Engineer: The target is bacterial riboflavin synthase, with this sequence: MDKIFTGVVQGTALILKIEENNDHLIHIVQFPEELLTGLAIGDSVSYNGCCLTVAAIDNSHVGFYLFTDTLLKTALGRLAAGDKVNIERVAA

The starting nanobody, numbered sequentially along its chain, is: DVQLQASGGGSVQAGGSLRLSCVASQNINRFLFMGWYRQVPGSQRERVALISKAGASYAGSVEGRFTISRDNAKNSIYLQMNNLKPEDSAVYYCRALTADSYWGQGTQVTVSS

Folding the sequences together gives this model.
């Protein structure tokens, strides 16, 4: 079976934890399997329409920094643990 | 089930250096983030530095003076603290983050002028 180049992958992911620090938030998010294939640290993903960089991955858990600049320009600061987010990425 | 043991605190004159160590009871590759926080009496704990496989981030007040690092073979992270100032005096705590979070015991850093 040939490995097929995959295009854009999209779906929803669940926020498990939001860590608040004095100058940023950390979101720890559970990704479904279809969003994890080929995902690497340093990749960019669309996160409710905002471009974020993957800071950490362990199994199905993906970590993101949300810095003050991003929080001021977007509605991401209103999210809470238990919320779902739309994810879009280019699969490798 | 995760234990974090912090050490390396002490007293030093302003301008001096200290190196904090934190040893985890488990393989640190399982944590999404690890880092150092500090607390002065009467205040909330504040982030000093965090590290993931993507790199490190620092509080603005310590950037350029402190360096966080990790050693997977020793299941440890470190905080190299240079050019210490009296305002750096605090109890320093090691932290590890997954979907859960874990704290180590504090280690006191005292910087005299």
């Amino acid at each position: 079976m040939d490995k097929i180049f995959t295009g854009v992958v999209q779906g929803t992911a669940l926020i498990l934890k939001i860590e608040e620090n004095n100058d940023h938030l950390i979101h720890i998010v559970q990704f479904p399997e279809e969003l994890l294939t080929g995902l690497a640290i340093g990749d960019s993903v669309s996160y409710n329409g905002c471009c974020l960089t993957v800071a950490a991955i362990d199994n199905s858990h993906v970590g993101f920094y949300l810095f003050t600049d991003t929080l001021l320009k977007t509605a991401l600061g209103r999210l809470a643990a238990g919320d779902k987010v739309n994810i879009e990425r280019v699969a490798a | 089930d995760v234990q974090l043991q912090a050490s390396g605190g002490g007293s030093v004159q302003a301008g001096g250096s200290l190196r904090l160590s934190c040893v985890a009871s488990q393989n640190i590759n399982r944590f999404l983030f690890m880092g150092w926080y500090r607390q002065v009496p009467g205040s909330q704990r504040e982030r000093v530095a965090l590290i993931s496989k993507a790199g490190a981030s620092y509080a603005g007040s310590v950037e350029g003076r402190f360096t966080i690092s990790r050693d997977n073979a020793k299941n440890s992270i470190y905080l190299q603290m240079n050019n210490l100032k009296p305002e750096d005096s605090a109890v320093y705590y090691c932290r590890a983050l997954t979907a859960d979070s874990y704290w180590g015991q504090g280690t006191q850093v005292t910087v005299s002028s």

Analyst: Every structure and binding change here is a computational prediction, not a measurement.

Engineer: The first round is L50M, in the binder's CDR2. What happens?

Analyst: It scores level with the starting design. Leu50 only grazes the target's Asn21, His24, Ile26 and Tyr65, and methionine grazes just the last two. The binder's Tyr37 gains a hydrogen bond to target Glu19, but with no net benefit, so Leu50 stays.

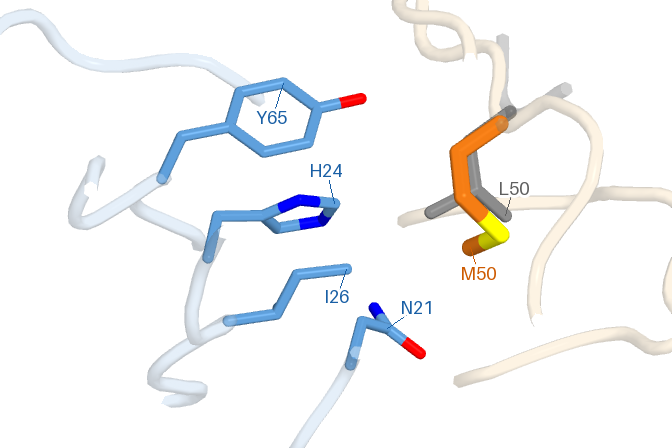
L50M near target Asn21, His24, Ile26 and Tyr65, with the old side chain gray, the new one orange and target residues blue. In every panel, a dashed line is a polar contact in that particular model; the text follows the consensus of the predictions, so the two can differ.

Engineer: What about L97F, in CDR3?

Analyst: That is predicted to weaken binding sharply. Leu97 rests against the target's Glu19, whereas the phenylalanine variant cannot be placed reliably on the target. The rigid ring may not fit where leucine does, and the edit is dropped.

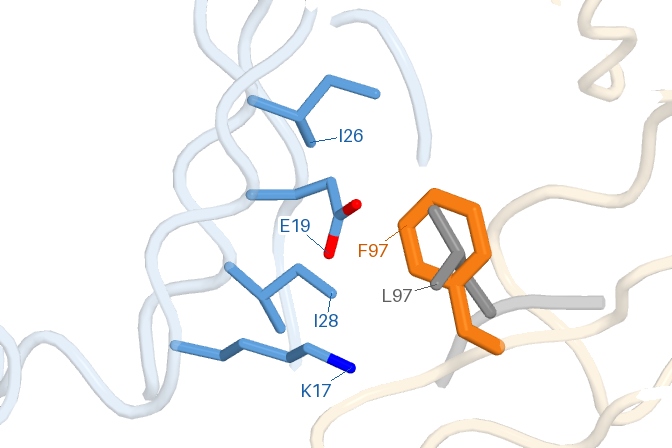
L97F with target Lys17, Glu19, Ile26 and Ile28.

Engineer: And K53M, in CDR2?

Analyst: It scores below the starting design, so Lys53 stays. Both side chains lie against the target's Ile41, a seemingly suitable partner for nonpolar methionine. However, the binder's Phe33 loses its packing with target Ala56, which may account for the decline.

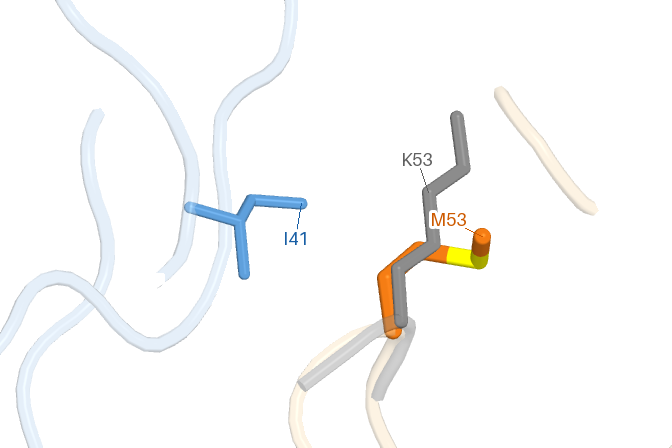
K53M beside target Ile41.

Engineer: How does N29R, in CDR1, fare?

Analyst: Predicted binding is essentially unchanged. Either residue only brushes the target's Asp58, so the added positive charge forms no salt bridge. Elsewhere, binder Tyr37 and Ser101 gain hydrogen bonds to target Glu19 and Lys17, respectively, and binder Ala99 meets target Leu16. These bring no overall advantage, and Asn29 stays.

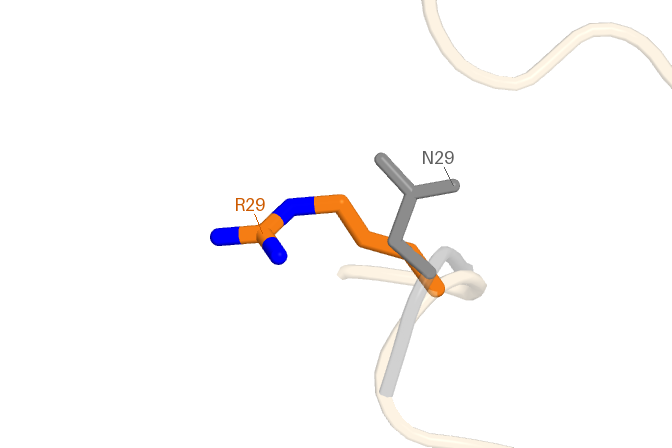
N29R, with no target residue near enough to be drawn.

Engineer: What does S57T do in CDR2?

Analyst: It is predicted to strengthen binding. Ser57 hardly reaches the target's Tyr65, while threonine packs against it. Threonine keeps the hydroxyl and adds a methyl group, which probably supplies nonpolar surface for the aromatic ring. This becomes the best design so far.

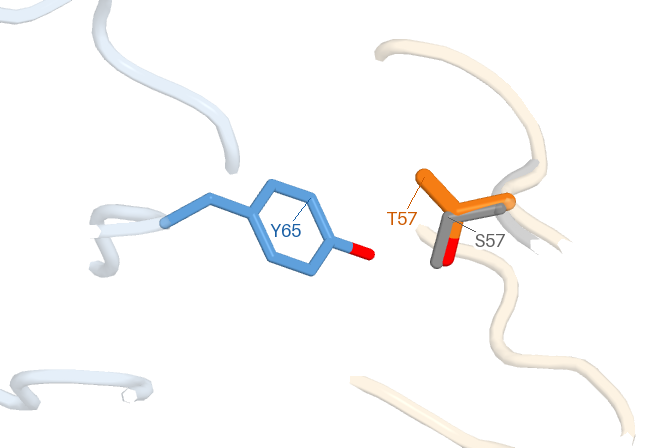
S57T beside target Tyr65.

Engineer: With Thr57 carried forward, what comes of T98S in CDR3?

Analyst: The two designs score about the same. Threonine and serine both make only glancing contact with the target's Lys17 and Ile28, so this methyl group seems to contribute little. Thr98 is retained.

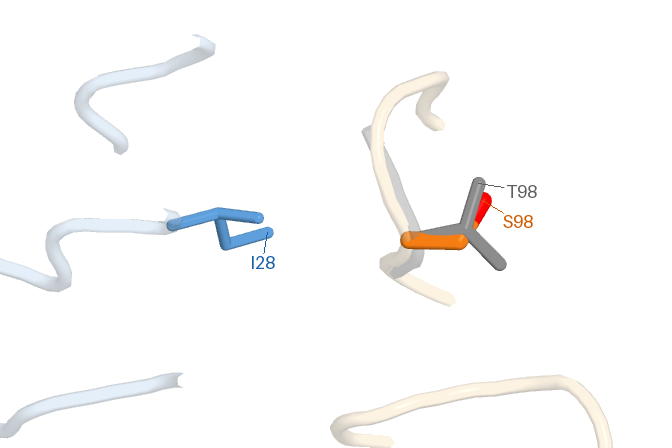
T98S beside target Ile28.

Engineer: Next is F33Y, in CDR1.

Analyst: It is expected to reduce affinity greatly. Phe33 sits on a largely nonpolar patch of the target's strands, formed by Ile26, Ala55, Ala56, Gly63 and Tyr65. With tyrosine the binder adopts a different pose, where the ring keeps only Ile26 from that patch and the residue hydrogen-bonds to target Glu19. Burying a hydroxyl in the original site is probably unfavorable, so Phe33 stays.

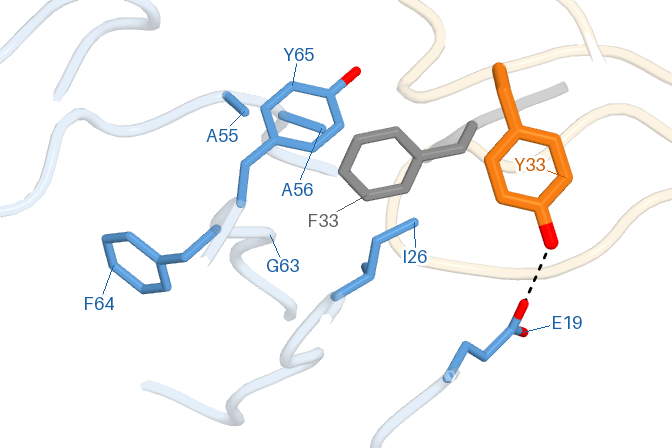
F33Y with target Glu19, Ile26, Ala55, Ala56, Gly63, Phe64 and Tyr65.

Engineer: And A54G, in CDR2?

Analyst: This edit is expected to enhance affinity. Ala54 packs against the target's Ala55, while glycine makes a backbone-to-backbone hydrogen bond with that same residue. Losing the methyl group may let the loop approach the strand more closely, or adopt angles that alanine disfavors. Gly54 joins Thr57 in the best design so far.

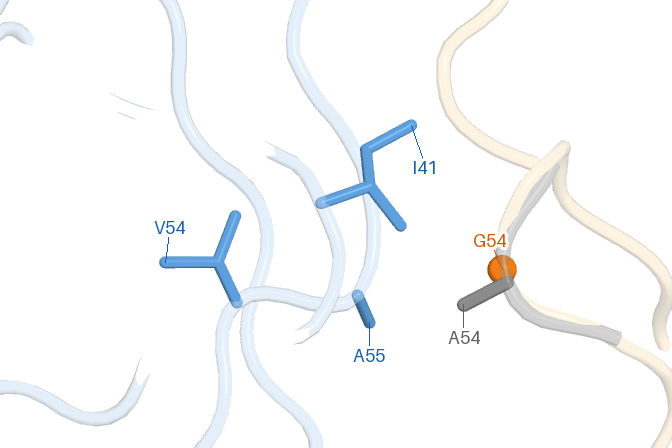
A54G with target Ile41, Val54 and Ala55.

Engineer: What happens with D100I, in CDR3?

Analyst: It scores far below the best design so far and is dropped. Asp100 only skims the target's Lys17, but isoleucine settles against target Asp58 and His61 in a shifted pose. The binder's Leu32 leaves target Ile28, Ile57 and Asp58 for Ile26 and Ala55, and gains a backbone hydrogen bond to Tyr65. The new contacts apparently do not repay moving Leu32 from its original seat.

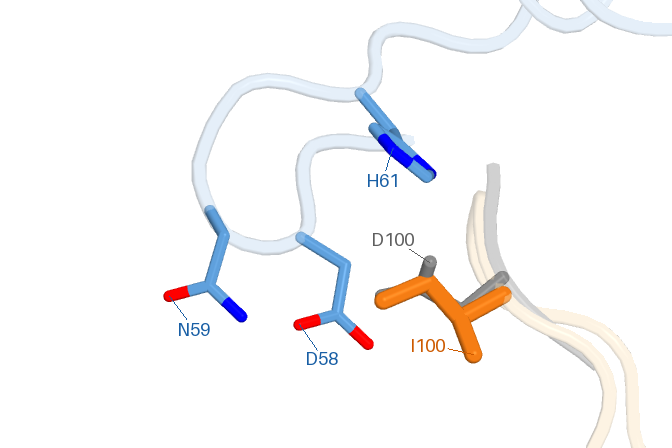
D100I with target Asp58, Asn59 and His61, the old binder laid onto the new pose.

Engineer: How about its neighbor, with S101G?

Analyst: That scores above the best design so far. The local contacts don't explain it, since serine and glycine alike sit at the fringe of the target's Lys17. Elsewhere, the binder's framework Arg47 gains a hydrogen bond to target His24, so a more flexible CDR3 might let the binder settle differently. Gly101 is carried forward with Gly54 and Thr57.

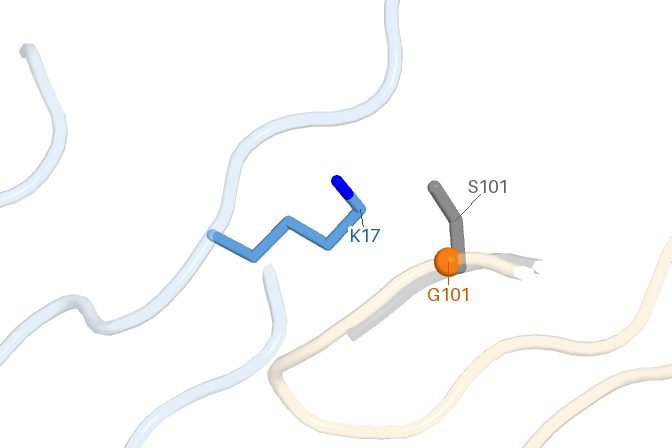
S101G beside target Lys17.

Engineer: The next round is A99R, also in CDR3.

Analyst: Binding is predicted to weaken substantially. Both alanine and arginine lean on the target's Leu16, and the contacts show no clear cause. A long, charged side chain may be costly beside that nonpolar residue and the nearby target Lys17. Ala99 stays.

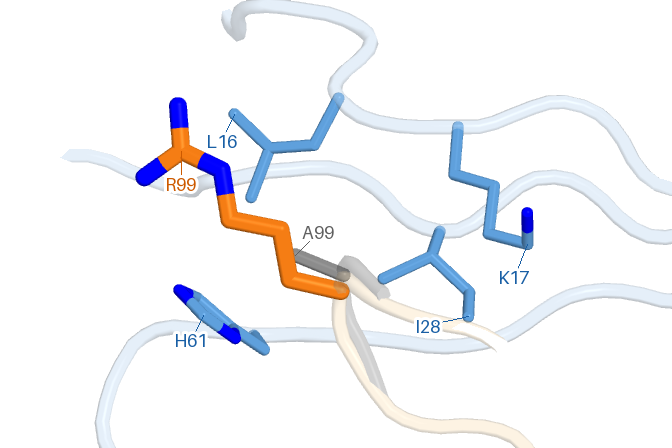
A99R with target Leu16, Lys17, Ile28 and His61.

Engineer: Back in CDR2, what does T57W do?

Analyst: It is expected to reduce affinity markedly. Threonine's contact with the target's Tyr65 gives way to tryptophan packing against His24 and Phe67, and binder Leu50 now presses on target Ile26 and Tyr65. Meanwhile, binder Tyr37 loses its hydrogen bond to target Asn21, and binder Arg47 its salt bridge with target Asp23. The bulky ring seems to gain packing at the expense of these framework contacts, so Thr57 stays.

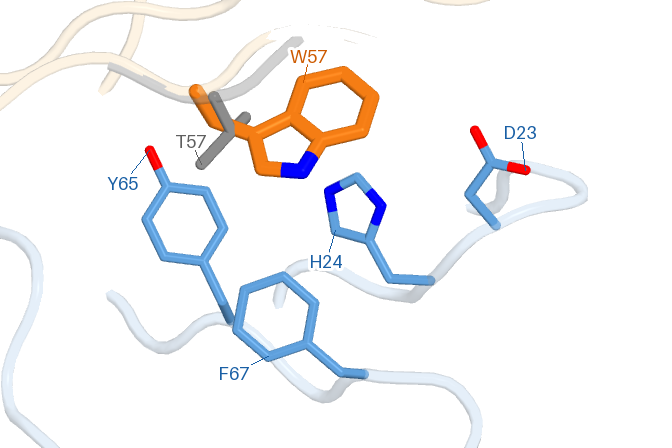
T57W with target Asp23, His24, Tyr65 and Phe67.

Engineer: What about L97K, in CDR3?

Analyst: It scores far below the best design so far. Leucine's partner on the target is Glu19, so lysine might seem to offer a salt bridge, yet no dependable pose emerges. Leucine may be valued for its fit against the nonpolar stretch of the glutamate side chain. The edit is discarded.

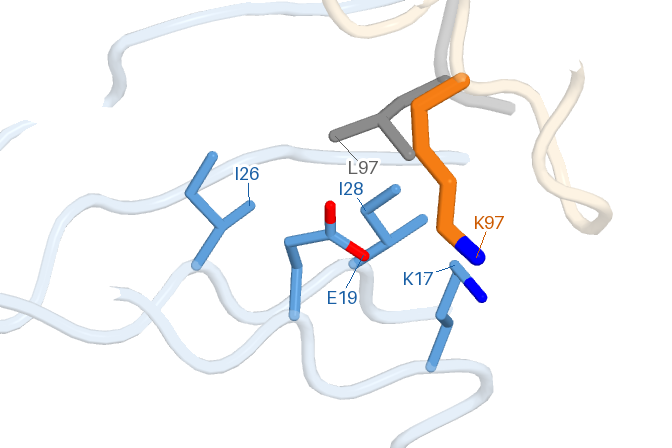
L97K laid onto the earlier design's pose, with target Lys17, Glu19, Ile26 and Ile28.

Engineer: And L32A, in CDR1?

Analyst: A large loss of affinity is expected. Leu32 nestles among the target's Ile28, Ala56, Ile57, Asp58 and His61, and with alanine the binder's placement becomes uncertain. A lone methyl group probably cannot fill that site. Leu32 stays.

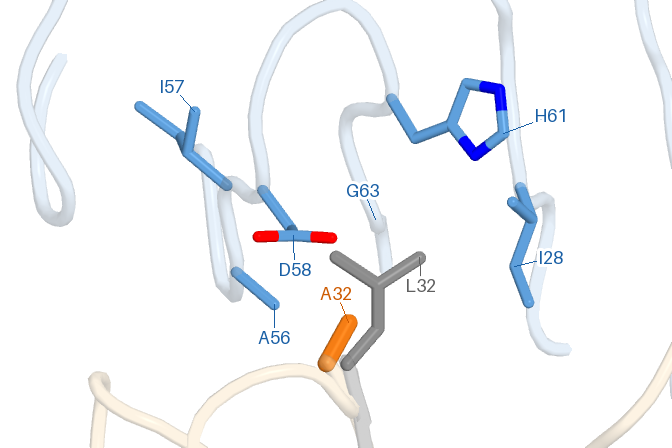
L32A laid onto the earlier design's pose, with target Ile28, Ala56, Ile57, Asp58, His61 and Gly63.

Engineer: How does L97A fare?

Analyst: It is predicted to weaken binding greatly and is set aside. Where leucine packs against the target's Glu19, alanine leaves no trustworthy model of the complex. Excess bulk or charge cannot be the whole story at this position, because a small, neutral side chain also fares poorly.

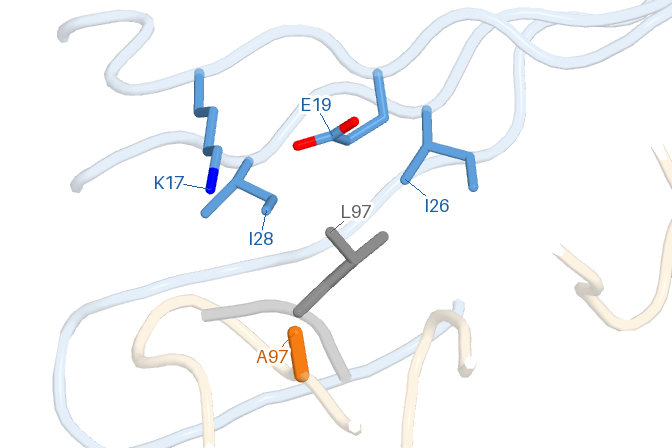
L97A with target Lys17, Glu19, Ile26 and Ile28.

Engineer: What comes of L32N?

Analyst: The variant scores far below the best design so far, so leucine is kept. Asparagine is closer to leucine in size, but it too yields no reliable pose. Its polar amide is probably a poor partner for the target's Ile28, Ala56 and Ile57. Together with L32A, this suggests that the site needs both volume and nonpolar character.

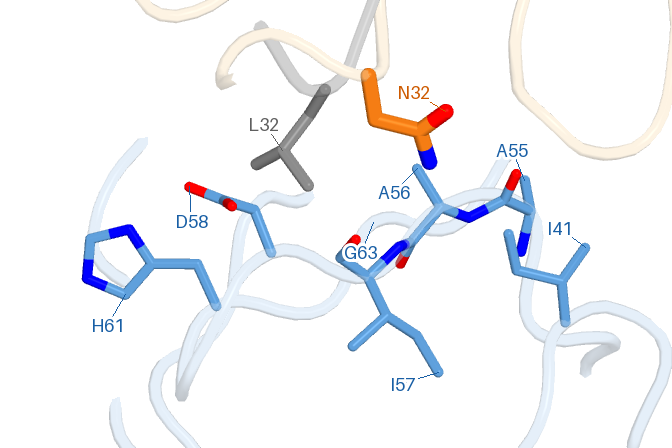
L32N laid onto the earlier design's pose, with target Ile41, Ala55, Ala56, Ile57, Asp58, His61 and Gly63.

Engineer: And L97Q?

Analyst: It is expected to reduce affinity steeply. Glutamine could in principle hydrogen-bond to target Glu19, which leucine packs against, but the binder again has no convincing placement. Since aromatic, charged, small and polar replacements all fare badly, the position seems to depend on leucine's branched, nonpolar shape. Leu97 stays.

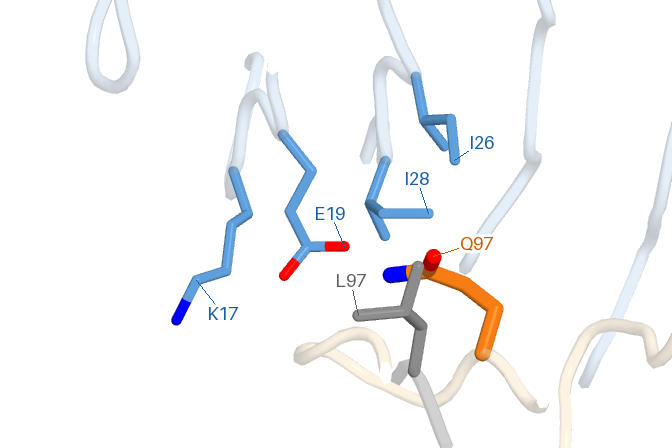
L97Q with target Lys17, Glu19, Ile26 and Ile28.

Engineer: What does T98Y do, in CDR3?

Analyst: It is predicted to weaken binding considerably and is not kept. Like threonine, tyrosine scarcely contacts the target's Lys17 and Ile28. The losses lie elsewhere: binder Tyr37's hydrogen bond to target Glu19, binder Lys53's packing against target Ile41, and binder Gly54's backbone bond with target Ala55. As serine is tolerated here, the larger ring may be disturbing how the whole binder sits.

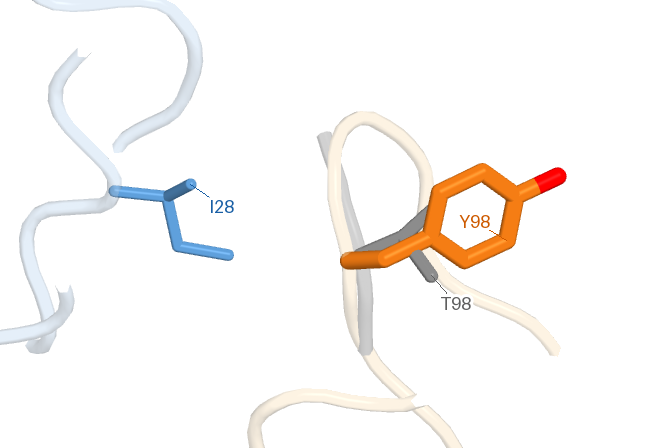
T98Y beside target Ile28.

Engineer: Which design is best overall?

Analyst: It is A54G/S57T/S101G, which scores far above the start and has a confidently predicted interface. Its sequence is: DVQLQASGGGSVQAGGSLRLSCVASQNINRFLFMGWYRQVPGSQRERVALISKGGATYAGSVEGRFTISRDNAKNSIYLQMNNLKPEDSAVYYCRALTADGYWGQGTQVTVSS

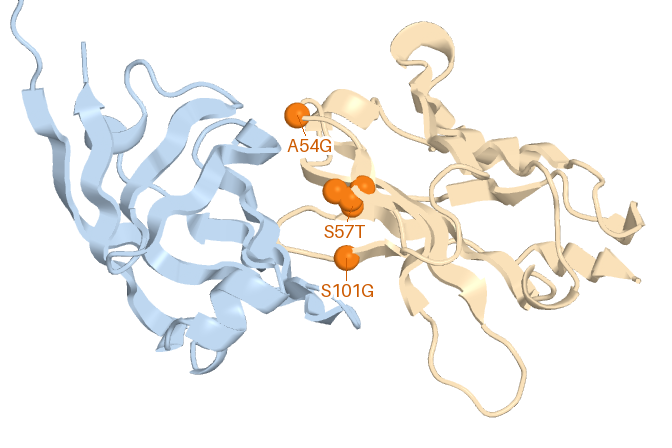
The whole final complex, with the target pale blue, the binder pale orange and the A54G/S57T/S101G positions as orange spheres.

Engineer: So what does this target want from a binder?

Analyst: The predictions favor closely fitting nonpolar side chains against the target's strands. On the binder, that means leucine at 32 for the site around target Ile28 and Ile57, phenylalanine at 33 for the patch around target Ile26 and Tyr65, and leucine at 97 against target Glu19.

They also favor keeping the surrounding polar contacts. Binder Tyr37 hydrogen-bonds to target Glu19 and Asn21, binder Arg47 engages target Asp23 and His24, and binder Ser52 bonds to the backbone of target Ala55. Binder Arg95 forms a salt bridge with target Glu19, despite lying near the like charge of target Lys17. None of these binder positions is edited, so their importance is inferred from the modelled contacts.

The predicted gains come from small changes in the binder: glycine at 54 for a backbone bond with target Ala55, threonine at 57 to reach target Tyr65, and glycine at 101, whose effect seems indirect. The predictions argue against replacing Leu32 or Leu97, adding a hydroxyl to Phe33, or exchanging Lys53 for methionine. They also disfavor large side chains at 57, 98 and 99, and isoleucine at 100. A new contact appears to be worth little here if it displaces those that already hold the binder in position.